# Nanobody variants against a putative Listeriaceae transcriptional regulator

Target, a putative transcriptional regulator from Listeriaceae (possibly one domain of it): MQKRKIDFSCGADVTSSVIGGKWKLQILFRLMDKTIRFNEFRRLIPEITQRMLTLQLRELEEDGIVHREIYHQIPPKVEYSLTDLGESLIPLVRAMCDWGDINKNTIINNRTITKHTKEPSQL

Starting nanobody, numbered sequentially rather than by an antibody scheme: DVQLVESGGGLVQAGGSLGLSCAASGTISNIRFAGWYRQAPGKQREMVATSYRRGLIIYADSAKGRFTISRDNAKNTVYLQMNSLKPEDTAVYYCNYFIKLAPGIFAEYWGQGTQVTVSS

Here is the predicted structure of the unmutated complex.
Amino acid sequence: MQKRKIDFSCGADVTSSVIGGKWKLQILFRLMDKTIRFNEFRRLIPEITQRMLTLQLRELEEDGIVHREIYHQIPPKVEYSLTDLGESLIPLVRAMCDWGDINKNTIINNRTITKHTKEPSQL
Amino acid sequence: DVQLVESGGGLVQAGGSLGLSCAASGTISNIRFAGWYRQAPGKQREMVATSYRRGLIIYADSAKGRFTISRDNAKNTVYLQMNSLKPEDTAVYYCNYFIKLAPGIFAEYWGQGTQVTVSS
């Protein structure tokens, strides 16, 4: 069975492997404050597919960041929460979100100007 | 406002021991984690030990086997027992608390630092 990377070159490599990608930061942001059911994630992050959400949550569980609790009832309930290790990421997640909130308009403007006003190089 | 009061630093010979404490003022609850950092002259601040609310404890490699973090939640106090001290442990030691104040609202508090000096 193929296993995920365990040969890391530095701390940034570890962090990138754990929280990197398109969706994990948004998932962690929602979990900072409360336990969340699977279907609530789909409402909070409507662009994520169910397959991708399942994969992202499984990887976070494997890394010891997220705890999955299954309630064997009718209908079944599955909830996700942060572990202690997951909670250690809260200061980092907050800092990343704060930076994004502060700089959102600057980034949007730069991408809009670059798309419409940057001249290509000619040979 | 929460204030952190550190104590226990000082001068000690190599091989000696020191106990640091850091008490949080006022009534606080919902501590997510608390721990100790240190900064030697000309170096970046580094984590020494962190204690999490459900029982996870993480030590820096340099501290494992020599230092012990503990907490007294009734007194809102975190401790660092440092044994077998080396000159390389010389630094200013800072305590750190990370607290949930309200839904969606977190705060990080730092002590003013206490000097630990280990002579050879």

All structures and binding effects described here were computed, not measured.

## F98->I

The binder's F98, in CDR3, packed against the target's helical residues I90 and P91. Swapping in isoleucine left a much weaker predicted binder, with no reliable pose. Isoleucine is also hydrophobic, but it probably could not cover this patch as the broad ring had.

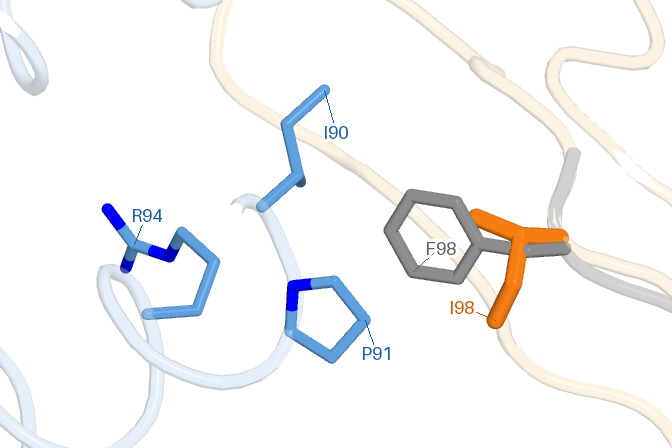
F98->I beside target I90, P91 and R94, with the old side chain gray, the new one orange and target residues blue. Throughout, dashed lines are the polar contacts of just the one model drawn; the text counts only contacts that most of the models share.

## G55->P/F106->D

The binder's G55, in CDR2, made a backbone hydrogen bond to target D84. Its F106, in CDR3, lay against target M32, I90 and R94, with a backbone hydrogen bond to R94. Predicted target engagement fell sharply, and no dependable pose emerged. Proline lacks an amide hydrogen and restricts the backbone, so it may have disrupted the loop at D84, but this variant did not separate the mutations.

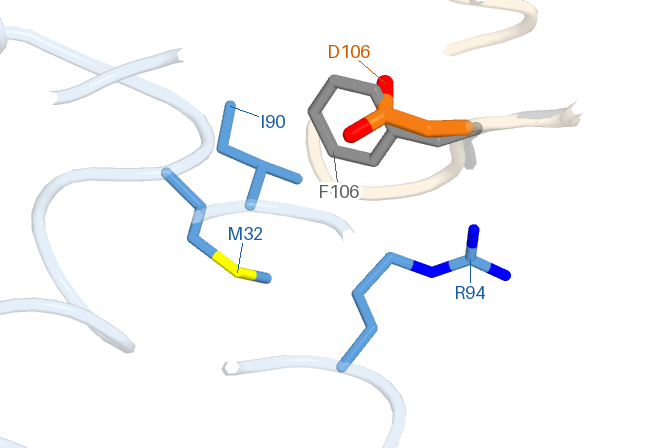
F106->D with target M32, I90 and R94, overlaid on the earlier design's pose.

## Y52->Q/G104->I

The binder's Y52, in CDR2, rested on target D84 and S88, while G104, in CDR3, hydrogen-bonded through its backbone to target D33. The predicted outcome was a steep decline in binding. The complex could not be modelled with confidence. Losing the ring at 52 or putting a beta-branched residue at 104 could each have contributed.

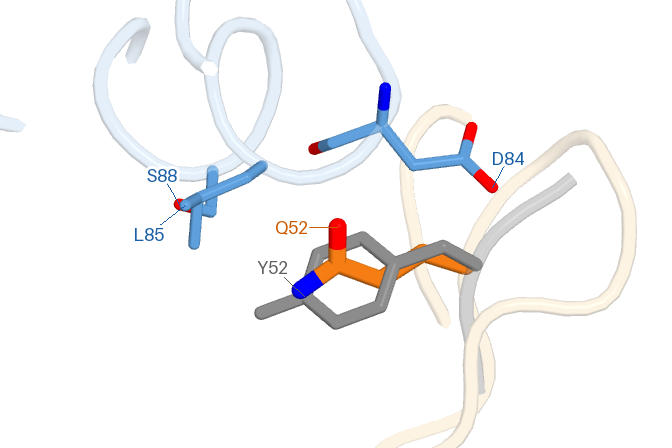
Y52->Q with target D84, L85 and S88, overlaid on the earlier design's pose.

## R32->T

The binder's R32, in CDR1, formed a salt bridge with target E87. The threonine variant was predicted to bind worse, and its placement was uncertain. A short, neutral side chain was unlikely to replace arginine's reach and charge.

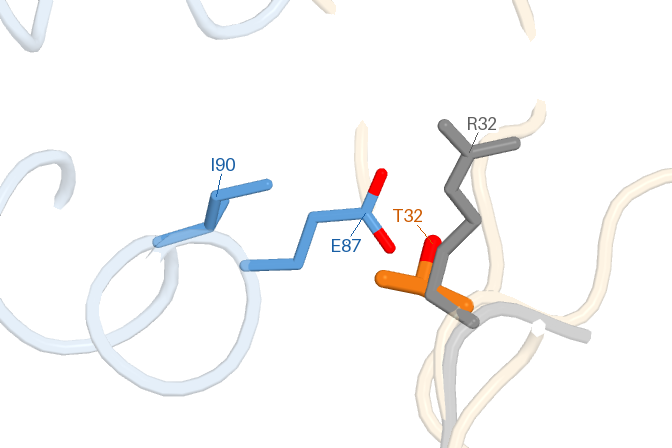
R32->T near target E87 and I90.

## L56->H/K100->N

The binder's L56, in CDR2, packed on target D84 and L85 and made a backbone hydrogen bond to D84. Its K100, in CDR3, formed a salt bridge with target D33 and hydrogen-bonded to that residue's backbone. This variant showed a loss in computed affinity and gave no trustworthy pose. Histidine may have suited L85 poorly, and asparagine could not form a salt bridge, but their separate effects were unknown.

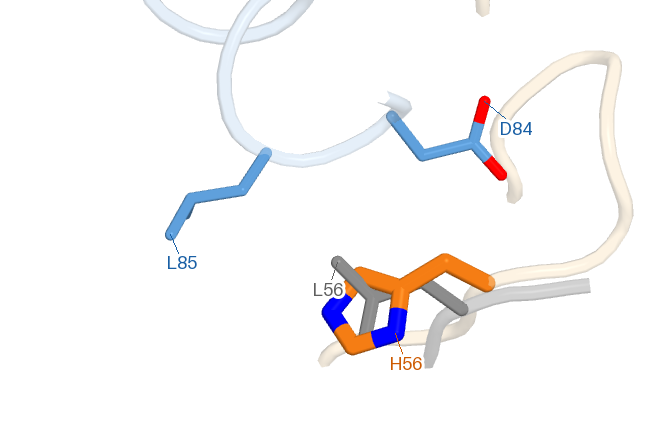
L56->H near target D84 and L85.

## F106->D

This mutation alone replaced the CDR3 ring that lay on target M32, I90 and R94. It produced a stronger predicted binder, which became the best design so far.

D106 only grazed those residues, but contacts shifted elsewhere. The binder's R32 gained a hydrogen bond to the target's M32 backbone and packing on I90, and G104 gained a backbone hydrogen bond to target R94. The binder lost R54's hydrogen bond to the target's L82 backbone and K100's salt bridge with D33. The benefit may have come from this rearrangement, since the aspartate itself touched so little. It also suggested that G55->P, alone or in combination, had caused the earlier paired decline.

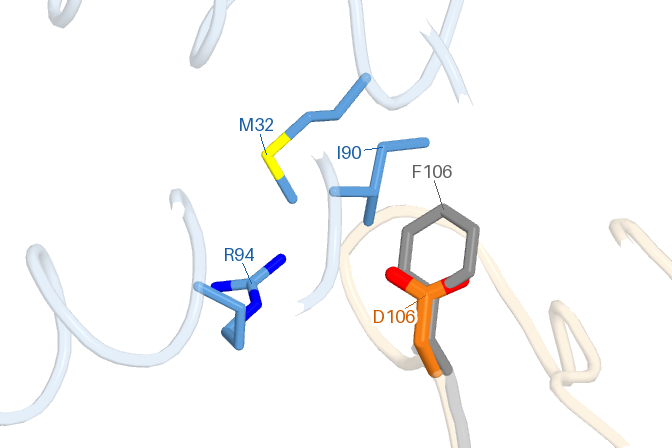
F106->D near target M32, I90 and R94.

## L56->F

In the design now carrying D106, the binder's L56 still packed on target D84 and L85, with its backbone bonded to D84. Modelled engagement was greatly reduced by phenylalanine, and no convincing pose was found. Both ring-bearing replacements at 56 had now appeared in poorer variants, suggesting that leucine's shape mattered more than hydrophobicity alone.

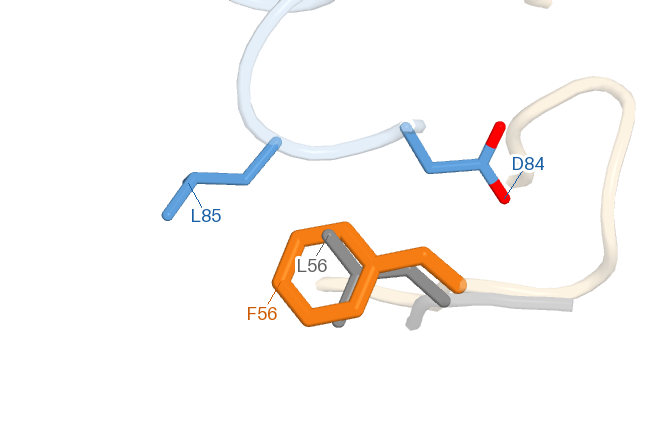
L56->F near target D84 and L85.

## R32->K

The binder's R32 now bridged to target E87, packed on I90 and hydrogen-bonded to the backbone of M32. With lysine, the result was a large decline in predicted binding, and the pose was unresolved. Positive charge alone was apparently insufficient, perhaps because arginine's broad guanidinium group can serve several partners at once.

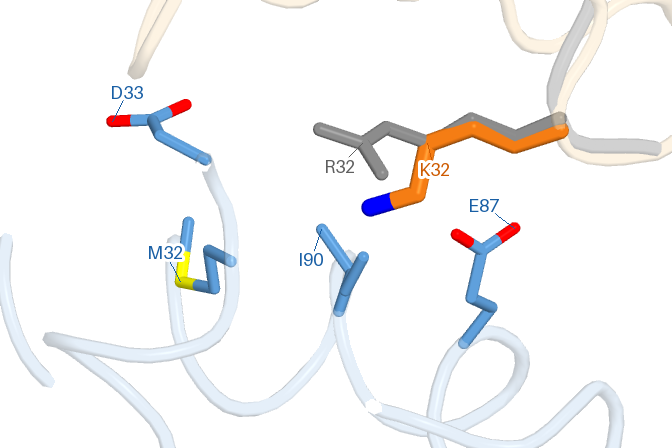
R32->K with target M32, D33, E87 and I90, overlaid on the earlier design's pose.

## Y52->F

The binder's Y52 packed against target D84 and S88, and this mutation removed only its hydroxyl. The variant was predicted to bind better and became the best design so far, carrying F52 and D106.

F52 kept the same packing partners, and the binder's R32 added packing on target E87. The ring appeared to be the useful part of the tyrosine, although the contacts did not clearly explain the improvement.

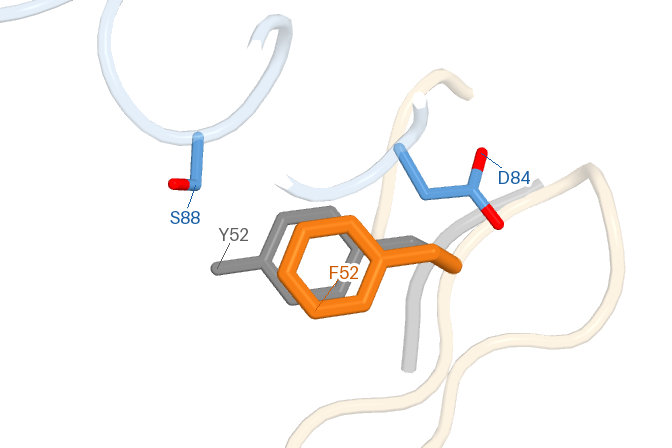
Y52->F near target D84 and S88.

## R32->K with F52 present

Here the binder's R32 packed on target E87 and I90, bonded to the M32 backbone and formed a salt bridge with E87. Lysine gave a loss in predicted affinity. K32 retained the packing and the hydrogen bond but lost the salt bridge, suggesting that arginine's geometry was needed to pair with E87.

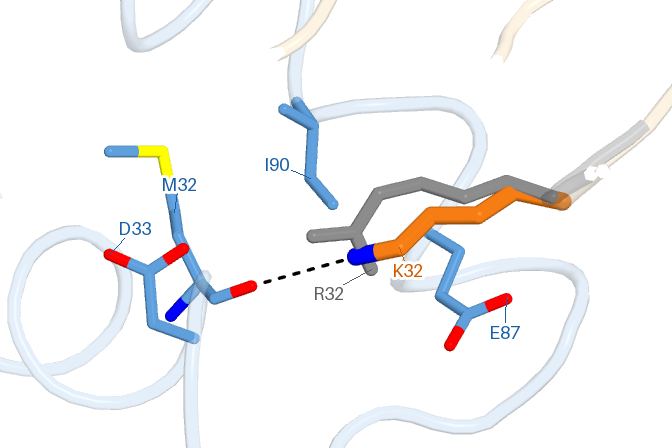
R32->K near target M32, D33, E87 and I90.

## F52->I/P103->Y

The binder's F52 rested on target D84 and S88, whereas P103, in CDR3, only brushed target D33. Swapping in isoleucine and tyrosine left a far weaker modelled binder with no settled pose. The result fitted a preference for a ring at 52, but removing the proline could also have altered CDR3.

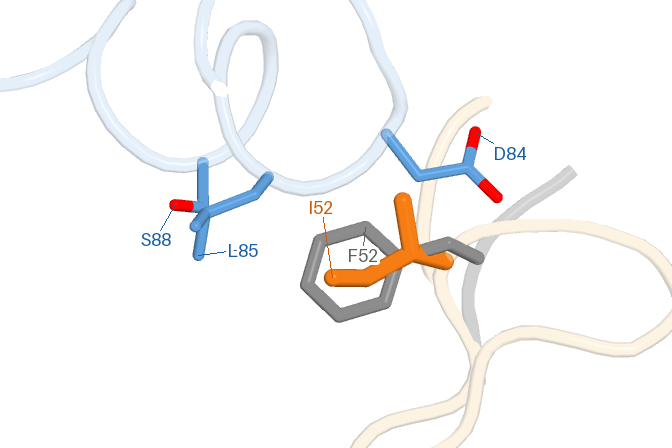
F52->I with target D84, L85 and S88, overlaid on the earlier design's pose.

## I99->R

The binder's I99, in CDR3, had no lasting contact with the target. Predicted engagement with arginine was comparable to that of the best design so far, and the mutation was not kept. R99 made no consistent contact either, so its charge presumably found no partner.

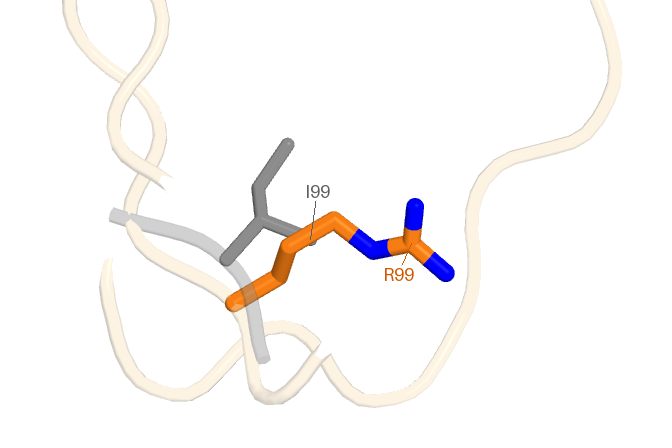
I99->R, with no target residue close enough to draw.

## G104->F/D106->F

The binder's G104 made backbone hydrogen bonds to target D33 and R94, while D106 sat near the like charge of target D33. The predicted outcome was an improvement, and this variant, which retained F52, became the best design so far.

F104 packed on target F29, M32 and D33, keeping the backbone bond to D33 but not to R94. The restored F106 covered target M32, I90 and R94. The binder's R53 gained packing on target E87, and R54 regained its bond to the L82 backbone. Meanwhile R32 lost its bond to target M32 and its packing on E87 and I90.

The rings probably buried more nonpolar surface, and removing the aspartate may have eased repulsion, though neither mutation could be credited alone. Aspartate at 106 had helped beside G104, so the preference there may depend on its neighbours.

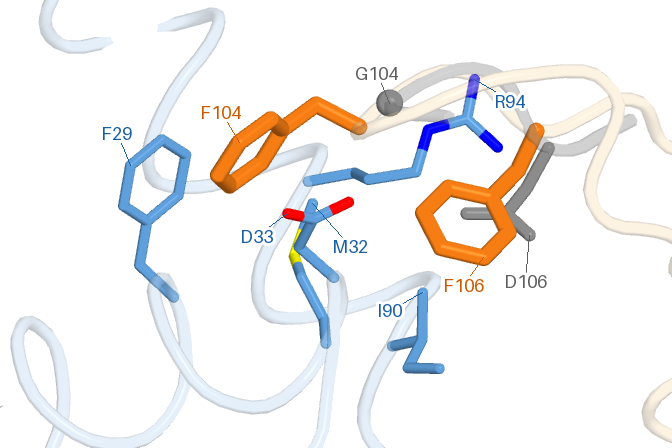
G104->F/D106->F near target F29, M32, D33, I90 and R94.

## I105->T

The binder's I105 lay between the new CDR3 phenylalanines and had no persistent target contact. The threonine variant was expected to bind about the same and was not carried forward. T105 also stayed clear of the target, which probably explained the tolerance.

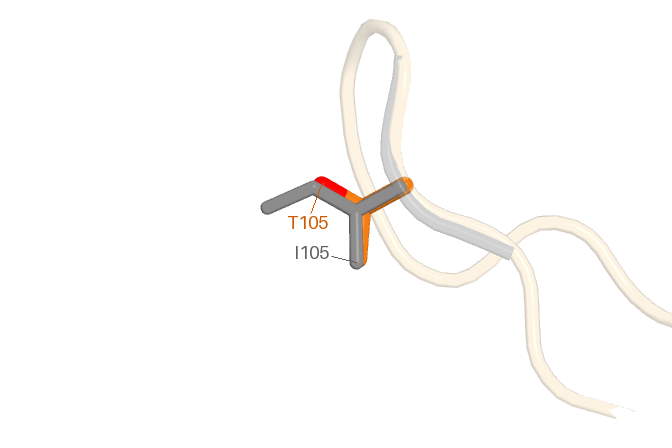
I105->T, with no target residue in drawing range.

## F98->I/F106->V

The binder's F98 packed on target I90 and P91, and F106 on target M32, I90 and R94. This variant showed a large loss in computed affinity.

I98 touched only P91, V106 no longer reached R94, and the binder's F104 lost its packing on target M32. New packing of the binder's F33 on target E87 and S88 evidently did not compensate. The smaller side chains probably left the hydrophobic patch poorly covered. F98->I had been damaging alone in the starting design, so the valine's share was uncertain.

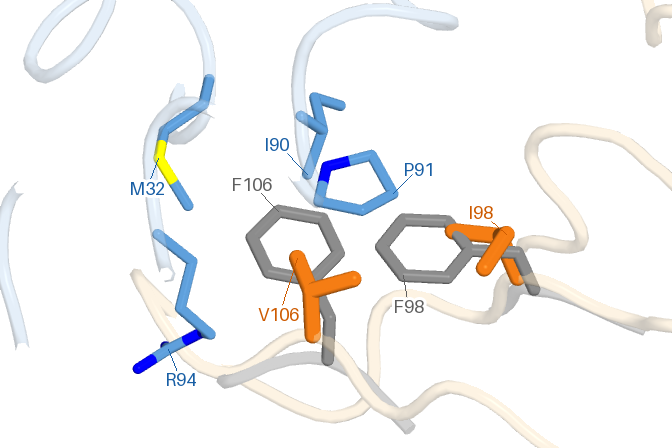
F98->I/F106->V near target M32, I90, P91 and R94.

## I31->V

The binder's I31, in CDR1, made no sustained target contact. Swapping in valine left a roughly equal predicted binder, and the mutation was not retained. V31 likewise stayed out of the interface, so losing a methyl group probably mattered little.

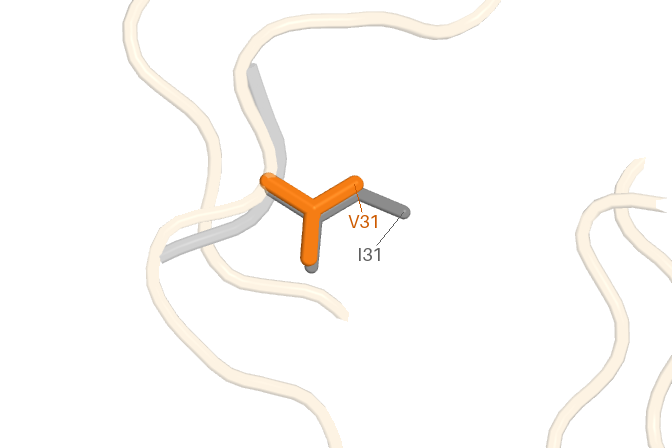
I31->V, with no target residue near enough to show.

## Final design

The best design overall came from the G104->F/D106->F variant. It differed from the start by Y52->F/G104->F, since position 106 had returned to phenylalanine. It was predicted to bind far better than the starting nanobody, with a confidently modelled interface.

Final sequence: DVQLVESGGGLVQAGGSLGLSCAASGTISNIRFAGWYRQAPGKQREMVATSFRRGLIIYADSAKGRFTISRDNAKNTVYLQMNSLKPEDTAVYYCNYFIKLAPFIFAEYWGQGTQVTVSS

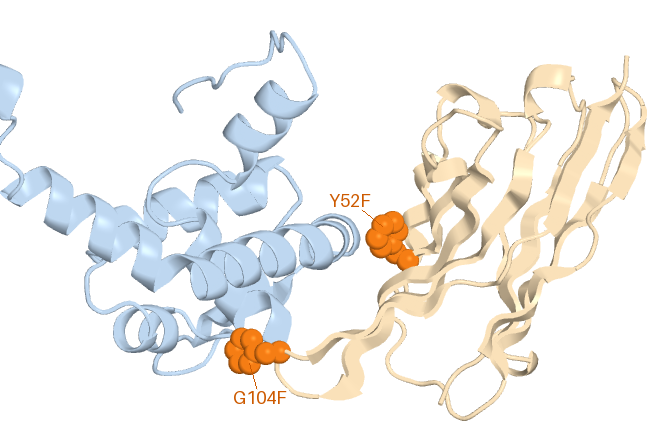
The final complex, with the target pale blue, the binder pale orange and side chains differing from the start as orange spheres.

## What the target wants from a binder

The predictions favored aromatic cover for the target's largely nonpolar patch of F29, M32, I90 and P91. The binder's F98, F104 and F106 supplied it, with F33 also resting on P91. The evidence was most direct for F98, while F104 and F106 were supported as a pair.

The target's acidic residues were met by positive side chains: binder R32 and R53 at E87, R54 at D84 and E87, and K100 at D33. Of these, only R32 was mutated alone, and the predictions preferred arginine to both lysine and threonine. Around target D84, L85 and S88, they favored phenylalanine at binder position 52 and leucine at 56, with the backbone of residues 54 to 56 hydrogen-bonded to D84.

The predictions argued against isoleucine at 98, phenylalanine at 56 and replacing R32. From paired mutations only, they also cautioned against proline at 55 and non-aromatic residues at 52. The substitutions tried at binder positions 31, 99 and 105, away from the target, made little predicted difference.